User: How can a nanobody grip a surface that mixes oily side chains with polar, charged loops? The target is the bacterial flagellar assembly factor FliW.

Target sequence: MKINTLQFGKLEYDENQIVKFPEGILGFEELKEYLLIKTDNELFYWLTSVDNPNVAFPLIGIRLIDSEFLEKPDSEAFGIVKLDKDPLNITVNLKAPVYINQEIKEGFQTVLDEDKYPVSYQLFKED

Starting nanobody: QVQLVESGGGVVQPGRSLRLSCAASGFRIRFFVMGWYRQAPGKQRELVARITPLGSKTNYADSVKGRFTISRDNSKNTMYLQMNSLKPEDTAVYYCAAGFGLGRDDEVTYWGQGTQVTVSS

Computed backbone of the complex, before any changes:
């Protein structure tokens, strides 16, 4: 199978690489199938819709930001990154993590009730 | 205030070595692809070496492979370039650079001021 991604151009993938989101992602709930593509950076991924490859979410593992973040069993928690040309304006959504279980190739997004985790965590601001 | 400061440049004879350092302040390099670029007089700035945030992948210009080694120490917020077997063609201003490396639009976000390396008889 082939896909034309904005970030990497044309890629080939097998159907078993598809991560299914039965509930979709907030604002894009109709898109149910994604590829999780690791970047050259090592720390970031692209979650790219198979059905609409113009829809892609940059992700970072939340434990890189908060090492004590509670994850679900067999699932890693990711924050969606909002990119900007000025790195000081780059943010990560810690309030609505994306969980991915790579064993069964399923994911979901949920909104946390805790006040601790902001929607727009500034990734590069000084302490 | 974000800053990248290079050090370790100088004048050396061909065949000798230098070690460049790049100290970052105002941000932590741990999330960045770091790199060294150089610009000789009258030439365009070119990539010399690049290293990923965890140091697991490195890339080198063909002209420096086997002679130069890029490394990083994220705990010291510092990147290095070990330059062995220096040649007159390596004479340039060397710049530290930081970027994200997230795909086809790999832009450098922060540049250092540069350090001069001169290799002459």
């Amino acid at each position: 199978m082939k896909i034309n991604t904005l970030q990497f151009g044309k890629l080939e993938y097998d159907e078993n690489q598809i991560v299914k989101f039965p509930e979709g992602i907030l604002g894009f709930e109709e898109l149910k199938e994604y590829l999780l593509i690791k970047t050259d950076n090592e720390l970031f991924y692209w979650l790219t819709s198979v059905d609409n490859p113009n829809v892609a979410f940059p992700l970072i593992g939340i434990r890189l930001i908060d090492s004590e973040f509670l994850e679900k069993p067999d699932s890693e928690a990711f924050g969606i990154v909002k990119l900007d040309k000025d790195p000081l304006n780059i943010t990560v959504n810690l309030k609505a993590p994306v969980y991915i279980n790579q064993e069964i190739k399923e994911g979901f997004q949920t909104v946390l009730d805790e006040d601790k985790y902001p929607v727009s965590y500034q990734l590069f601001k000084e302490d | 205030q974000v800053q990248l400061v290079e050090s370790g440049g100088g004048v050396v004879q061909p065949g000798r070595s230098l070690r460049l350092s790049c100290a970052a302040s105002g941000f932590r390099i741990r999330f960045f692809v770091m790199g060294w670029y150089r610009q000789a007089p009258g030439k365009q700035r070119e990539l010399v070496a690049r290293i990923t945030p965890l140091g697991s992948k490195t890339n080198y210009a063909d002209s420096v492979k086997g002679r130069f080694t890029i490394s990083r120490d994220n705990s010291k917020n510092t990147m290095y370039l070990q330059m062995n077997s220096l040649k007159p063609e390596d004479t340039a201003v060397y710049y530290c650079a930081a970027g994200f490396g997230l795909g086809r639009d790999d832009e450098v976000t922060y540049w250092g001021q540069g350090t001069q390396v001169t290799v002459s008889s």

Expert: It has to bury nonpolar surface while giving polar groups partners in place of water. All structures and outcomes here are computed predictions, not measurements. Numbering runs sequentially along each chain, without an antibody scheme. Swaps are always in the binder, and each variant is compared with the parent, the best design so far.

User: In CDR1, Arg30 grazes the target, while Phe31 lies against target Leu43, Ile60, Leu123 and Phe124. Sort p.Arg30Val+p.Phe31Leu: stronger, weaker or unchanged?

Expert: Predicted to be much weaker. No reliable pose emerges. Leucine may underfill that hydrophobic patch, but the two swaps cannot be separated.

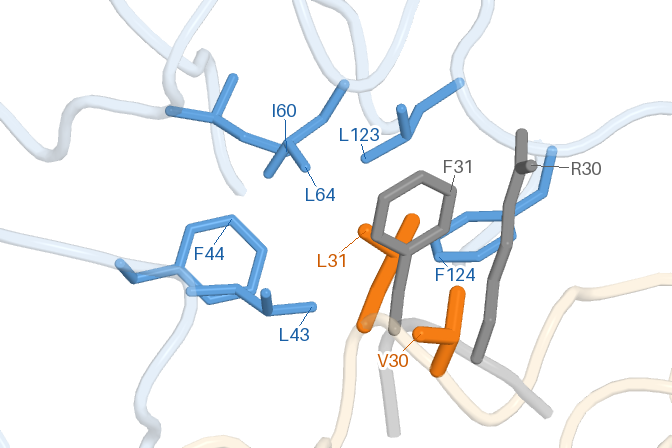
The p.Arg30Val+p.Phe31Leu swaps, old side chains gray and new ones orange, with target residues including Leu43, Ile60 and Phe124 in blue. These views use one predicted model apiece and draw its polar contacts as dashes; the discussion ignores those that don't recur across predictions.

User: Val108 in CDR3 has no steady target contact. Does p.Val108Glu improve affinity?

Expert: Yes, predicted affinity improves, and this becomes the parent. Glutamate finds no lasting partner either, so contacts do not explain the gain.

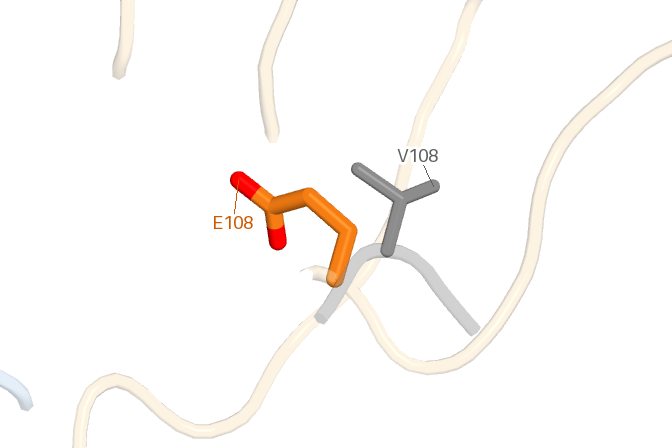
The p.Val108Glu swap, with no target residue close enough to draw.

User: Pro53 in CDR2 rests on target Asn41 and Leu43. Verdict on p.Pro53Glu?

Expert: Strongly detrimental in the prediction, with no dependable pose. Losing proline's rigidity may hurt, as may adding negative charge near target Glu42.

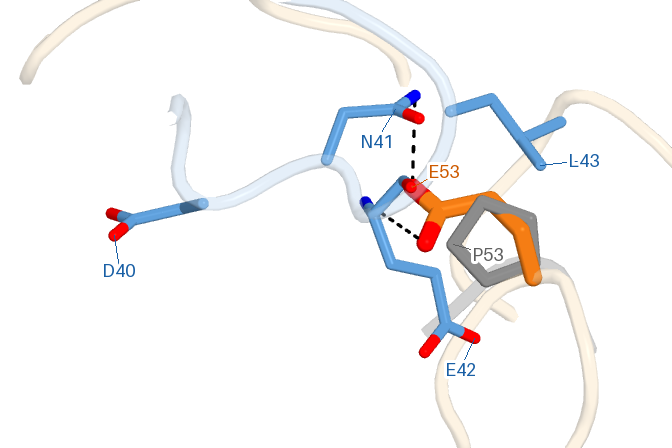
The p.Pro53Glu swap beside target Asn41, Glu42 and Leu43.

User: Arg28 in CDR1 bonds backbone to backbone with target Phe124, touches Glu126 and salt-bridges Asp127. Phe31 occupies the hydrophobic patch. Where does p.Arg28Gln+p.Phe31Met fall?

Expert: Among the weaker predicted binders. Gln28 makes only a hydrogen bond to target Asp127, while Met31 keeps most of the ring's contacts. The lost charge or the lost ring could be responsible.

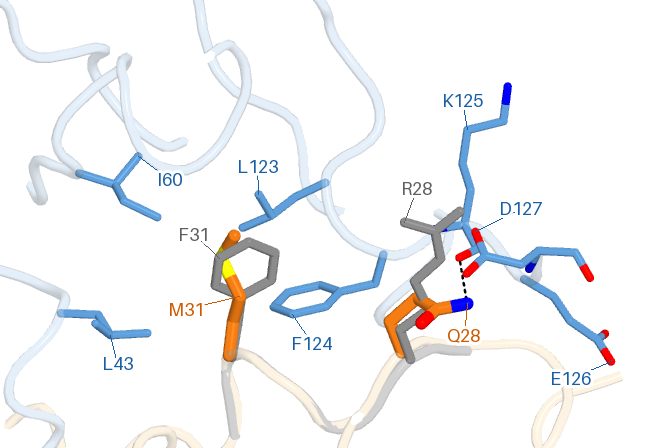
The p.Arg28Gln+p.Phe31Met swaps near target Leu43, Phe124 and Asp127.

User: In CDR3, Gly101 shares a backbone hydrogen bond with target Asn41, and Thr109 brushes target Lys85. Does p.Gly101Ala+p.Thr109Val raise affinity?

Expert: No, predicted affinity drops. The pose shifts, and neither new residue keeps steady contact. Alanine may distort the loop, though its effect is not isolated.

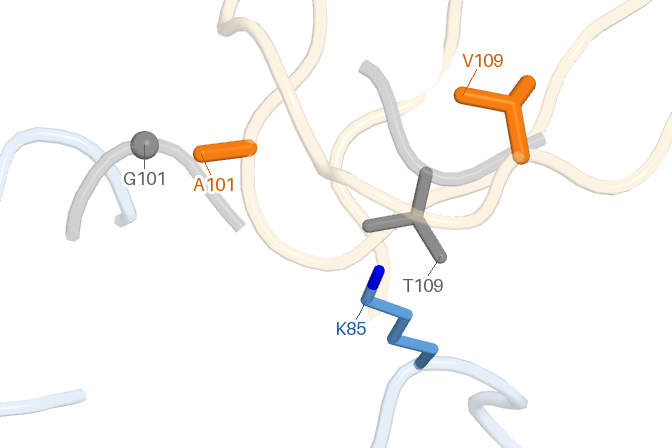
The p.Gly101Ala+p.Thr109Val swaps with target Lys85.

User: Phe100 in CDR3 touches target Ile90 and Phe124, and its backbone bonds to Asn41. Verdict on p.Phe100Leu?

Expert: Predicted to be beneficial, so it is carried forward. Leucine retains target Asn41 and Phe124, and binder Lys57 gains contact with target Glu42, though other contacts lapse, including Gly101's backbone bond. A smaller hydrophobic group may fit more comfortably.

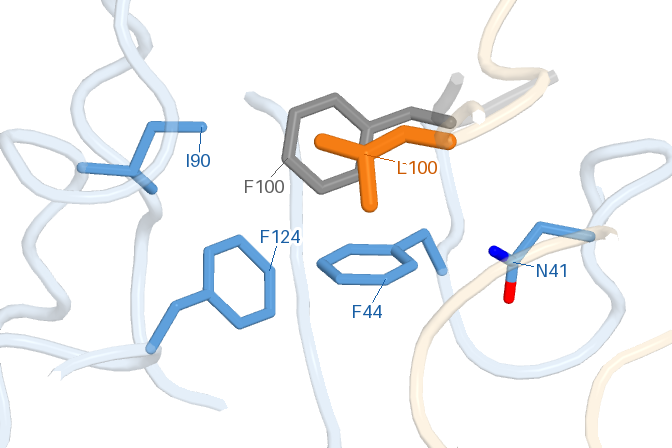
The p.Phe100Leu swap among target Asn41, Ile90 and Phe124.

User: Gly101 now only skims target Thr39 through Asn41, and Thr109 rests on target Pro87. How does p.Gly101Ala+p.Thr109Val sort on this parent?

Expert: As a much weaker predicted binder. Neither new residue holds a contact, and binder Arg104 loses its backbone bond to target Gln7. The pair probably disturbs how CDR3 lies.

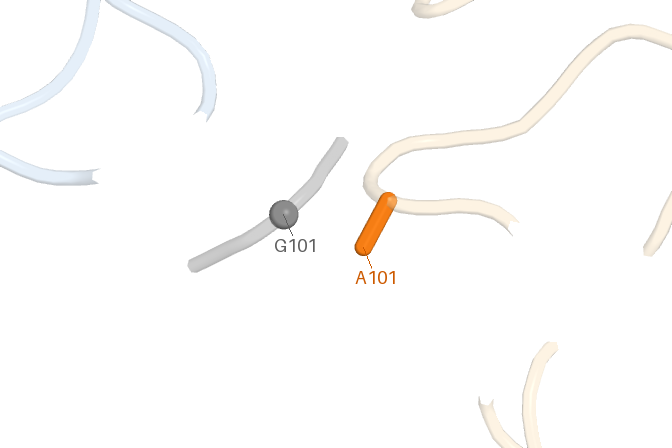
The p.Gly101Ala swap, with no target residue within drawing range.

User: Phe31 sits in the hydrophobic patch, and Leu100 touches target Phe124. Does p.Phe31Trp+p.Leu100Thr improve affinity?

Expert: No, computed affinity falls. Trp31 adds target Leu64 and a hydrogen bond to the Leu123 backbone, and Thr100 keeps leucine's partners. However, binder Lys57 loses its salt bridge to target Glu42, and binder Leu102 its bond to target Trp46. Such losses may outweigh the gains, with either swap to blame.

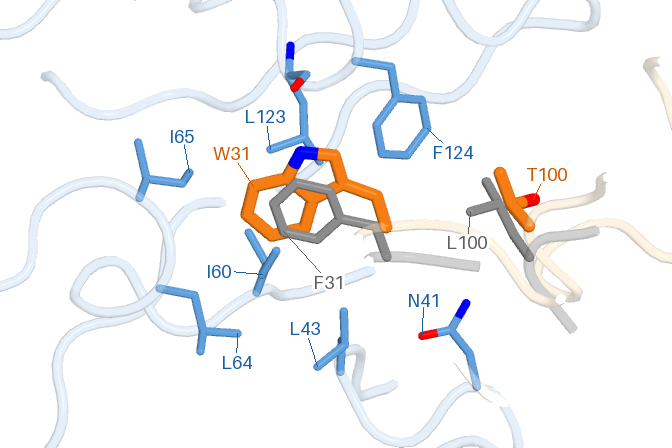
The p.Phe31Trp+p.Leu100Thr swaps near target Leu64, Leu123 and Phe124.

User: Phe32 in CDR1 contacts target Pro87 and Phe124, while Lys57 in CDR2 salt-bridges target Glu42. Verdict on p.Phe32Ile+p.Lys57Thr?

Expert: Beneficial, as modelled, and both join the parent. Ile32 keeps target Phe124, and Thr57 hydrogen-bonds to target Glu42. Binder Val2 and Phe27 reach target Leu88, and Arg28 regains its backbone bond. CDR1 may settle better, but neither swap earns the credit alone.

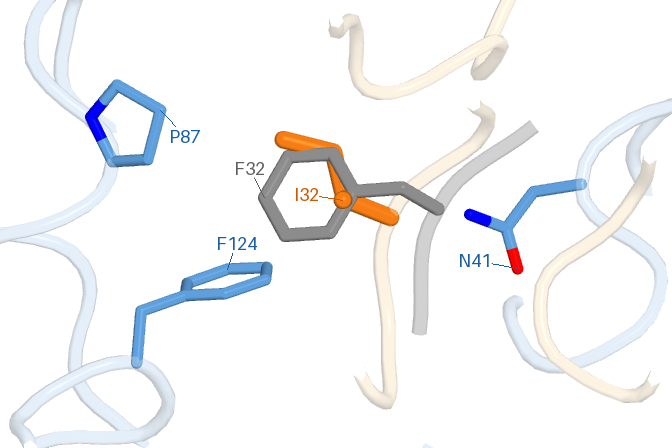
The p.Phe32Ile swap beside target Asn41, Pro87 and Phe124.

User: Gly103 in CDR3 lightly brushes target Gln7 and Phe8. Is p.Gly103Glu stronger, weaker or unchanged?

Expert: Essentially unchanged in predicted binding, so the parent stays. Glutamate leans on target Gln7, apparently for little net benefit.

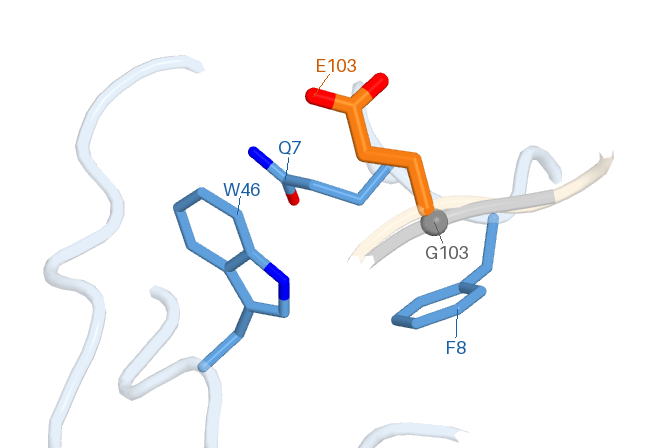
The p.Gly103Glu swap near target Gln7, Phe8 and Trp46.

User: Leu102 in CDR3 nestles among target Thr39, Phe44, Trp46 and Leu83, its backbone bonded to Trp46. Does p.Leu102Glu help affinity?

Expert: No, predicted affinity drops sharply, and the pose becomes uncertain. Burying a charge in this largely nonpolar pocket is probably costly.

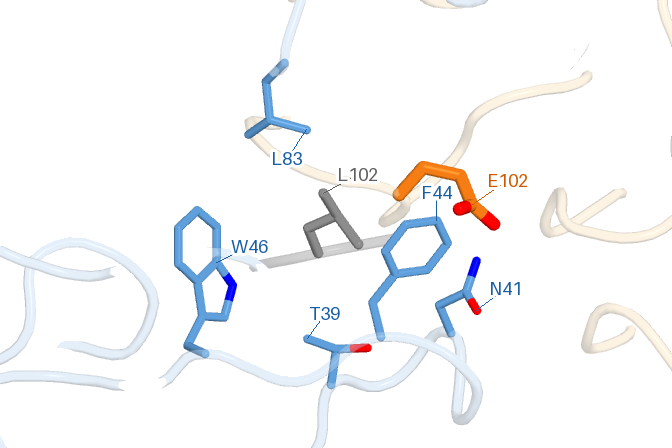
The p.Leu102Glu variant laid onto the parent's pose, near target Phe44, Trp46 and Leu83.

User: In CDR1, Gly26's backbone bonds to target Glu126. In CDR3, Tyr110 hydrogen-bonds to target Asp86 and lies against Pro87. Verdict on p.Gly26Thr+p.Tyr110Met?

Expert: Predicted to be very detrimental. Thr26 merely grazes target Leu88, and Met110 keeps only target Pro87, which binder Thr109 releases. Either lost hydrogen bond could matter.

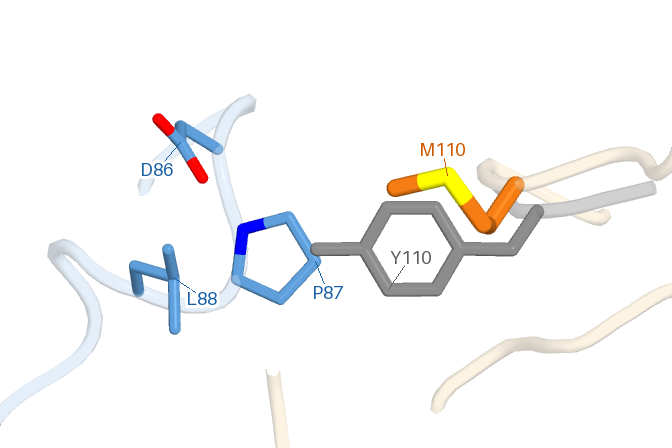
The p.Tyr110Met swap beside target Asp86, Pro87 and Leu88.

User: Back at Leu102, in the pocket lined by target Phe44 and Trp46, how would you sort p.Leu102Val?

Expert: A far weaker predicted binder, without a trustworthy pose. Valine is nonpolar but shorter and branched nearer the backbone, suggesting that this pocket also demands reach and shape.

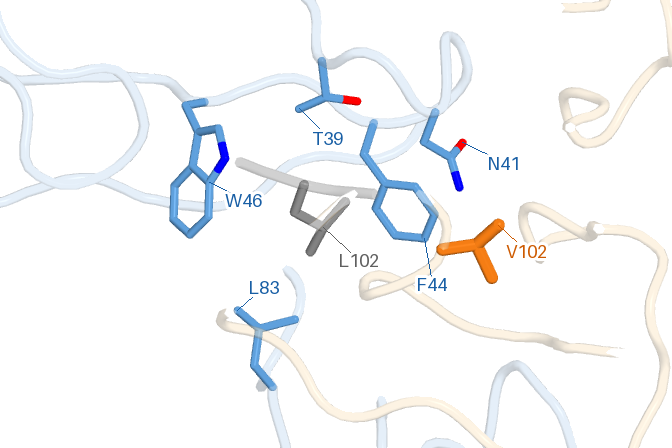
The p.Leu102Val variant overlaid on the parent's pose, near target Phe44, Trp46 and Leu83.

User: Phe27 in CDR1 touches target Leu88. Does p.Phe27Tyr improve affinity?

Expert: No, modelled affinity drops. Tyrosine keeps target Leu88 and adds Phe124, so contacts leave the decline unexplained.

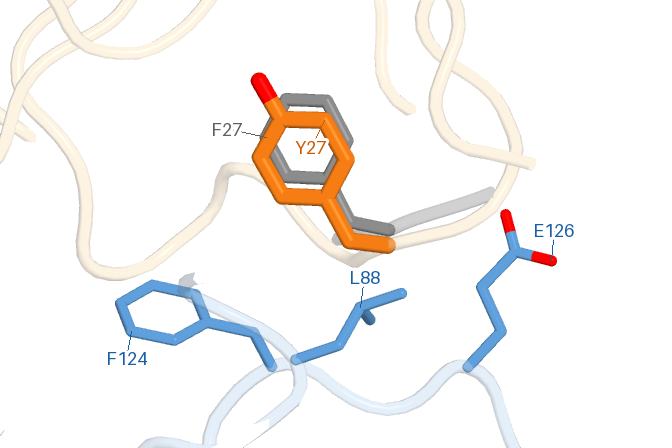
The p.Phe27Tyr swap among target Leu88, Phe124 and Glu126.

User: Arg28 lies along target Glu126 and shares a backbone bond with Phe124. Verdict on p.Arg28Glu?

Expert: Strongly detrimental to predicted binding. Those contacts disappear, and glutamate sits close to target Asp127. Repulsion from this acidic tail is the likely cause.

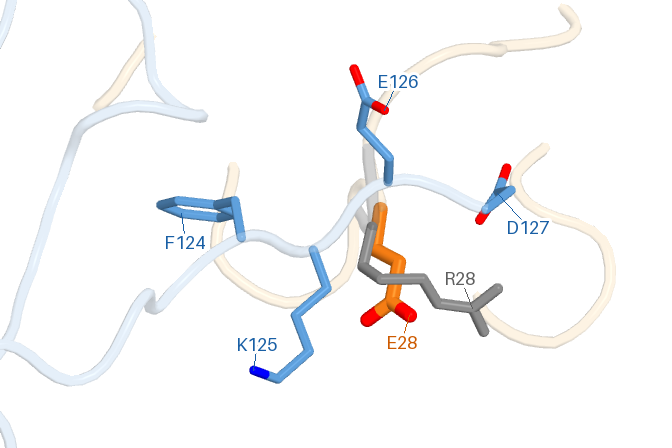
The p.Arg28Glu swap near target Phe124, Glu126 and Asp127.

User: Leu100 now touches target Ile90 and Phe124, its backbone bonded to Asn41. Which bin fits p.Leu100Asn?

Expert: Much weaker predicted binding. The pose shifts, asparagine only skims the target around Pro87, and binder Gly101 and Leu102 lose their backbone bonds. A polar amide probably cannot anchor the loop against these oily residues.

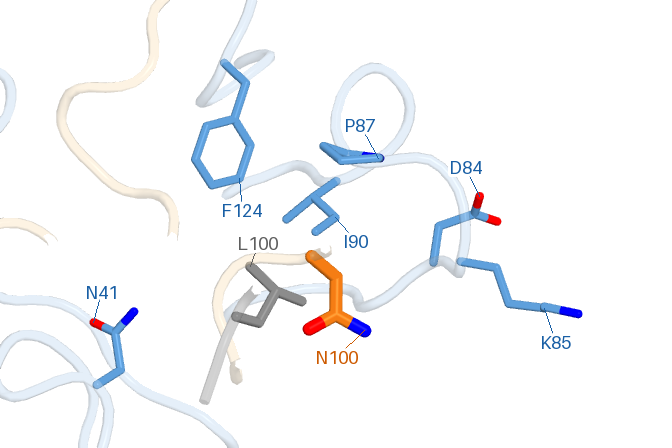
The p.Leu100Asn swap near target Pro87, Ile90 and Phe124.

User: Phe27 meets target Leu88, and Arg28 meets target Phe124 and Glu126. Does p.Phe27Tyr+p.Arg28Trp raise affinity?

Expert: No, expected affinity falls. Tyr27 trades target Leu88 for Phe124, while Trp28 preserves arginine's contacts without its charge. Tyrosine is unfavorable alone, so tryptophan's share is unclear.

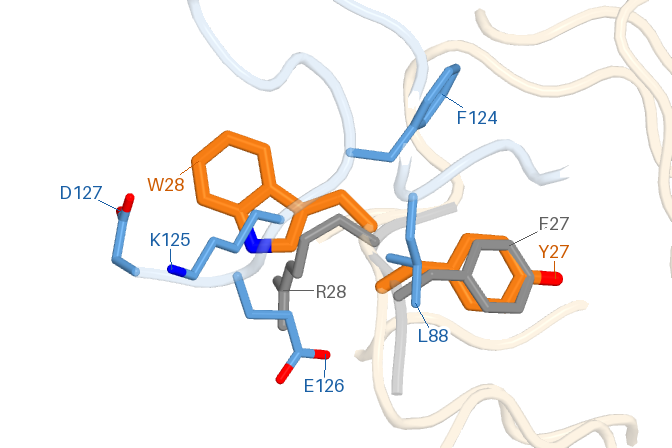
The p.Phe27Tyr+p.Arg28Trp swaps beside target Leu88, Phe124 and Glu126.

User: Thr52 in CDR2 hydrogen-bonds to target Glu42, and Leu102 fills its pocket. Verdict on p.Thr52Lys+p.Leu102Ser?

Expert: Computed to be severely detrimental, with no convincing pose. Small, polar serine probably leaves the pocket unfilled, consistent with the other swaps there, though lysine may contribute.

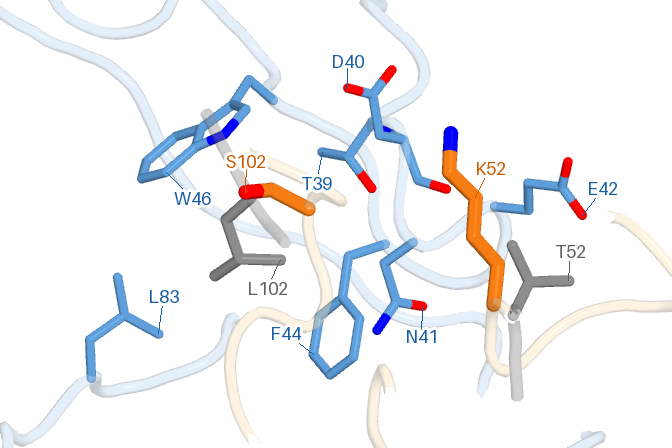
The p.Thr52Lys+p.Leu102Ser variant placed on the parent's pose, near target Glu42, Phe44 and Trp46.

User: Which design ranks best overall?

Expert: The one carrying p.Phe32Ile+p.Lys57Thr+p.Phe100Leu+p.Val108Glu. It ranks far above the start, with a confidently predicted interface.

Final sequence: QVQLVESGGGVVQPGRSLRLSCAASGFRIRFIVMGWYRQAPGKQRELVARITPLGSTTNYADSVKGRFTISRDNSKNTMYLQMNSLKPEDTAVYYCAAGLGLGRDDEETYWGQGTQVTVSS

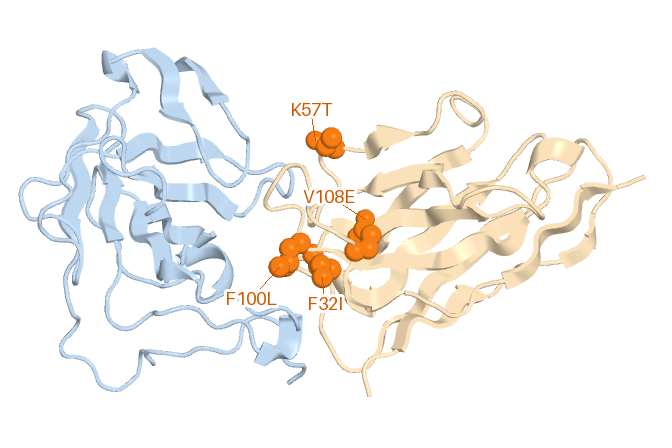
The whole final complex, target pale blue and binder pale orange, with side chains that differ from the start as orange spheres.

User: What does FliW want from a binder?

Expert: The predictions favor well-fitted hydrophobic anchors. Binder Leu102 fills the pocket at target Phe44, Trp46 and Leu83. Binder Leu100 meets target Ile90 and Phe124, outperforming both phenylalanine and asparagine. Binder Phe31 covers the patch around target Leu43 and Ile60, although its replacements all come paired with other swaps.

Around these anchors, the favored design offers hydroxyls from Thr52, Ser56 and Thr57 to target Glu42, and from Tyr110 to target Asp86, while Arg28 faces the acidic tail. It keeps Phe27, Pro53 and the glycines at 26 and 101. Ile32 and Thr57 are supported only as a pair, and Glu108 helps for no evident reason.

The predictions argue against acidic side chains at binder positions 28, 53 and 102, against shortening Leu102 and against a polar residue at 100. They also favor fit over added contacts, since a side chain can touch more of FliW and still rank lower.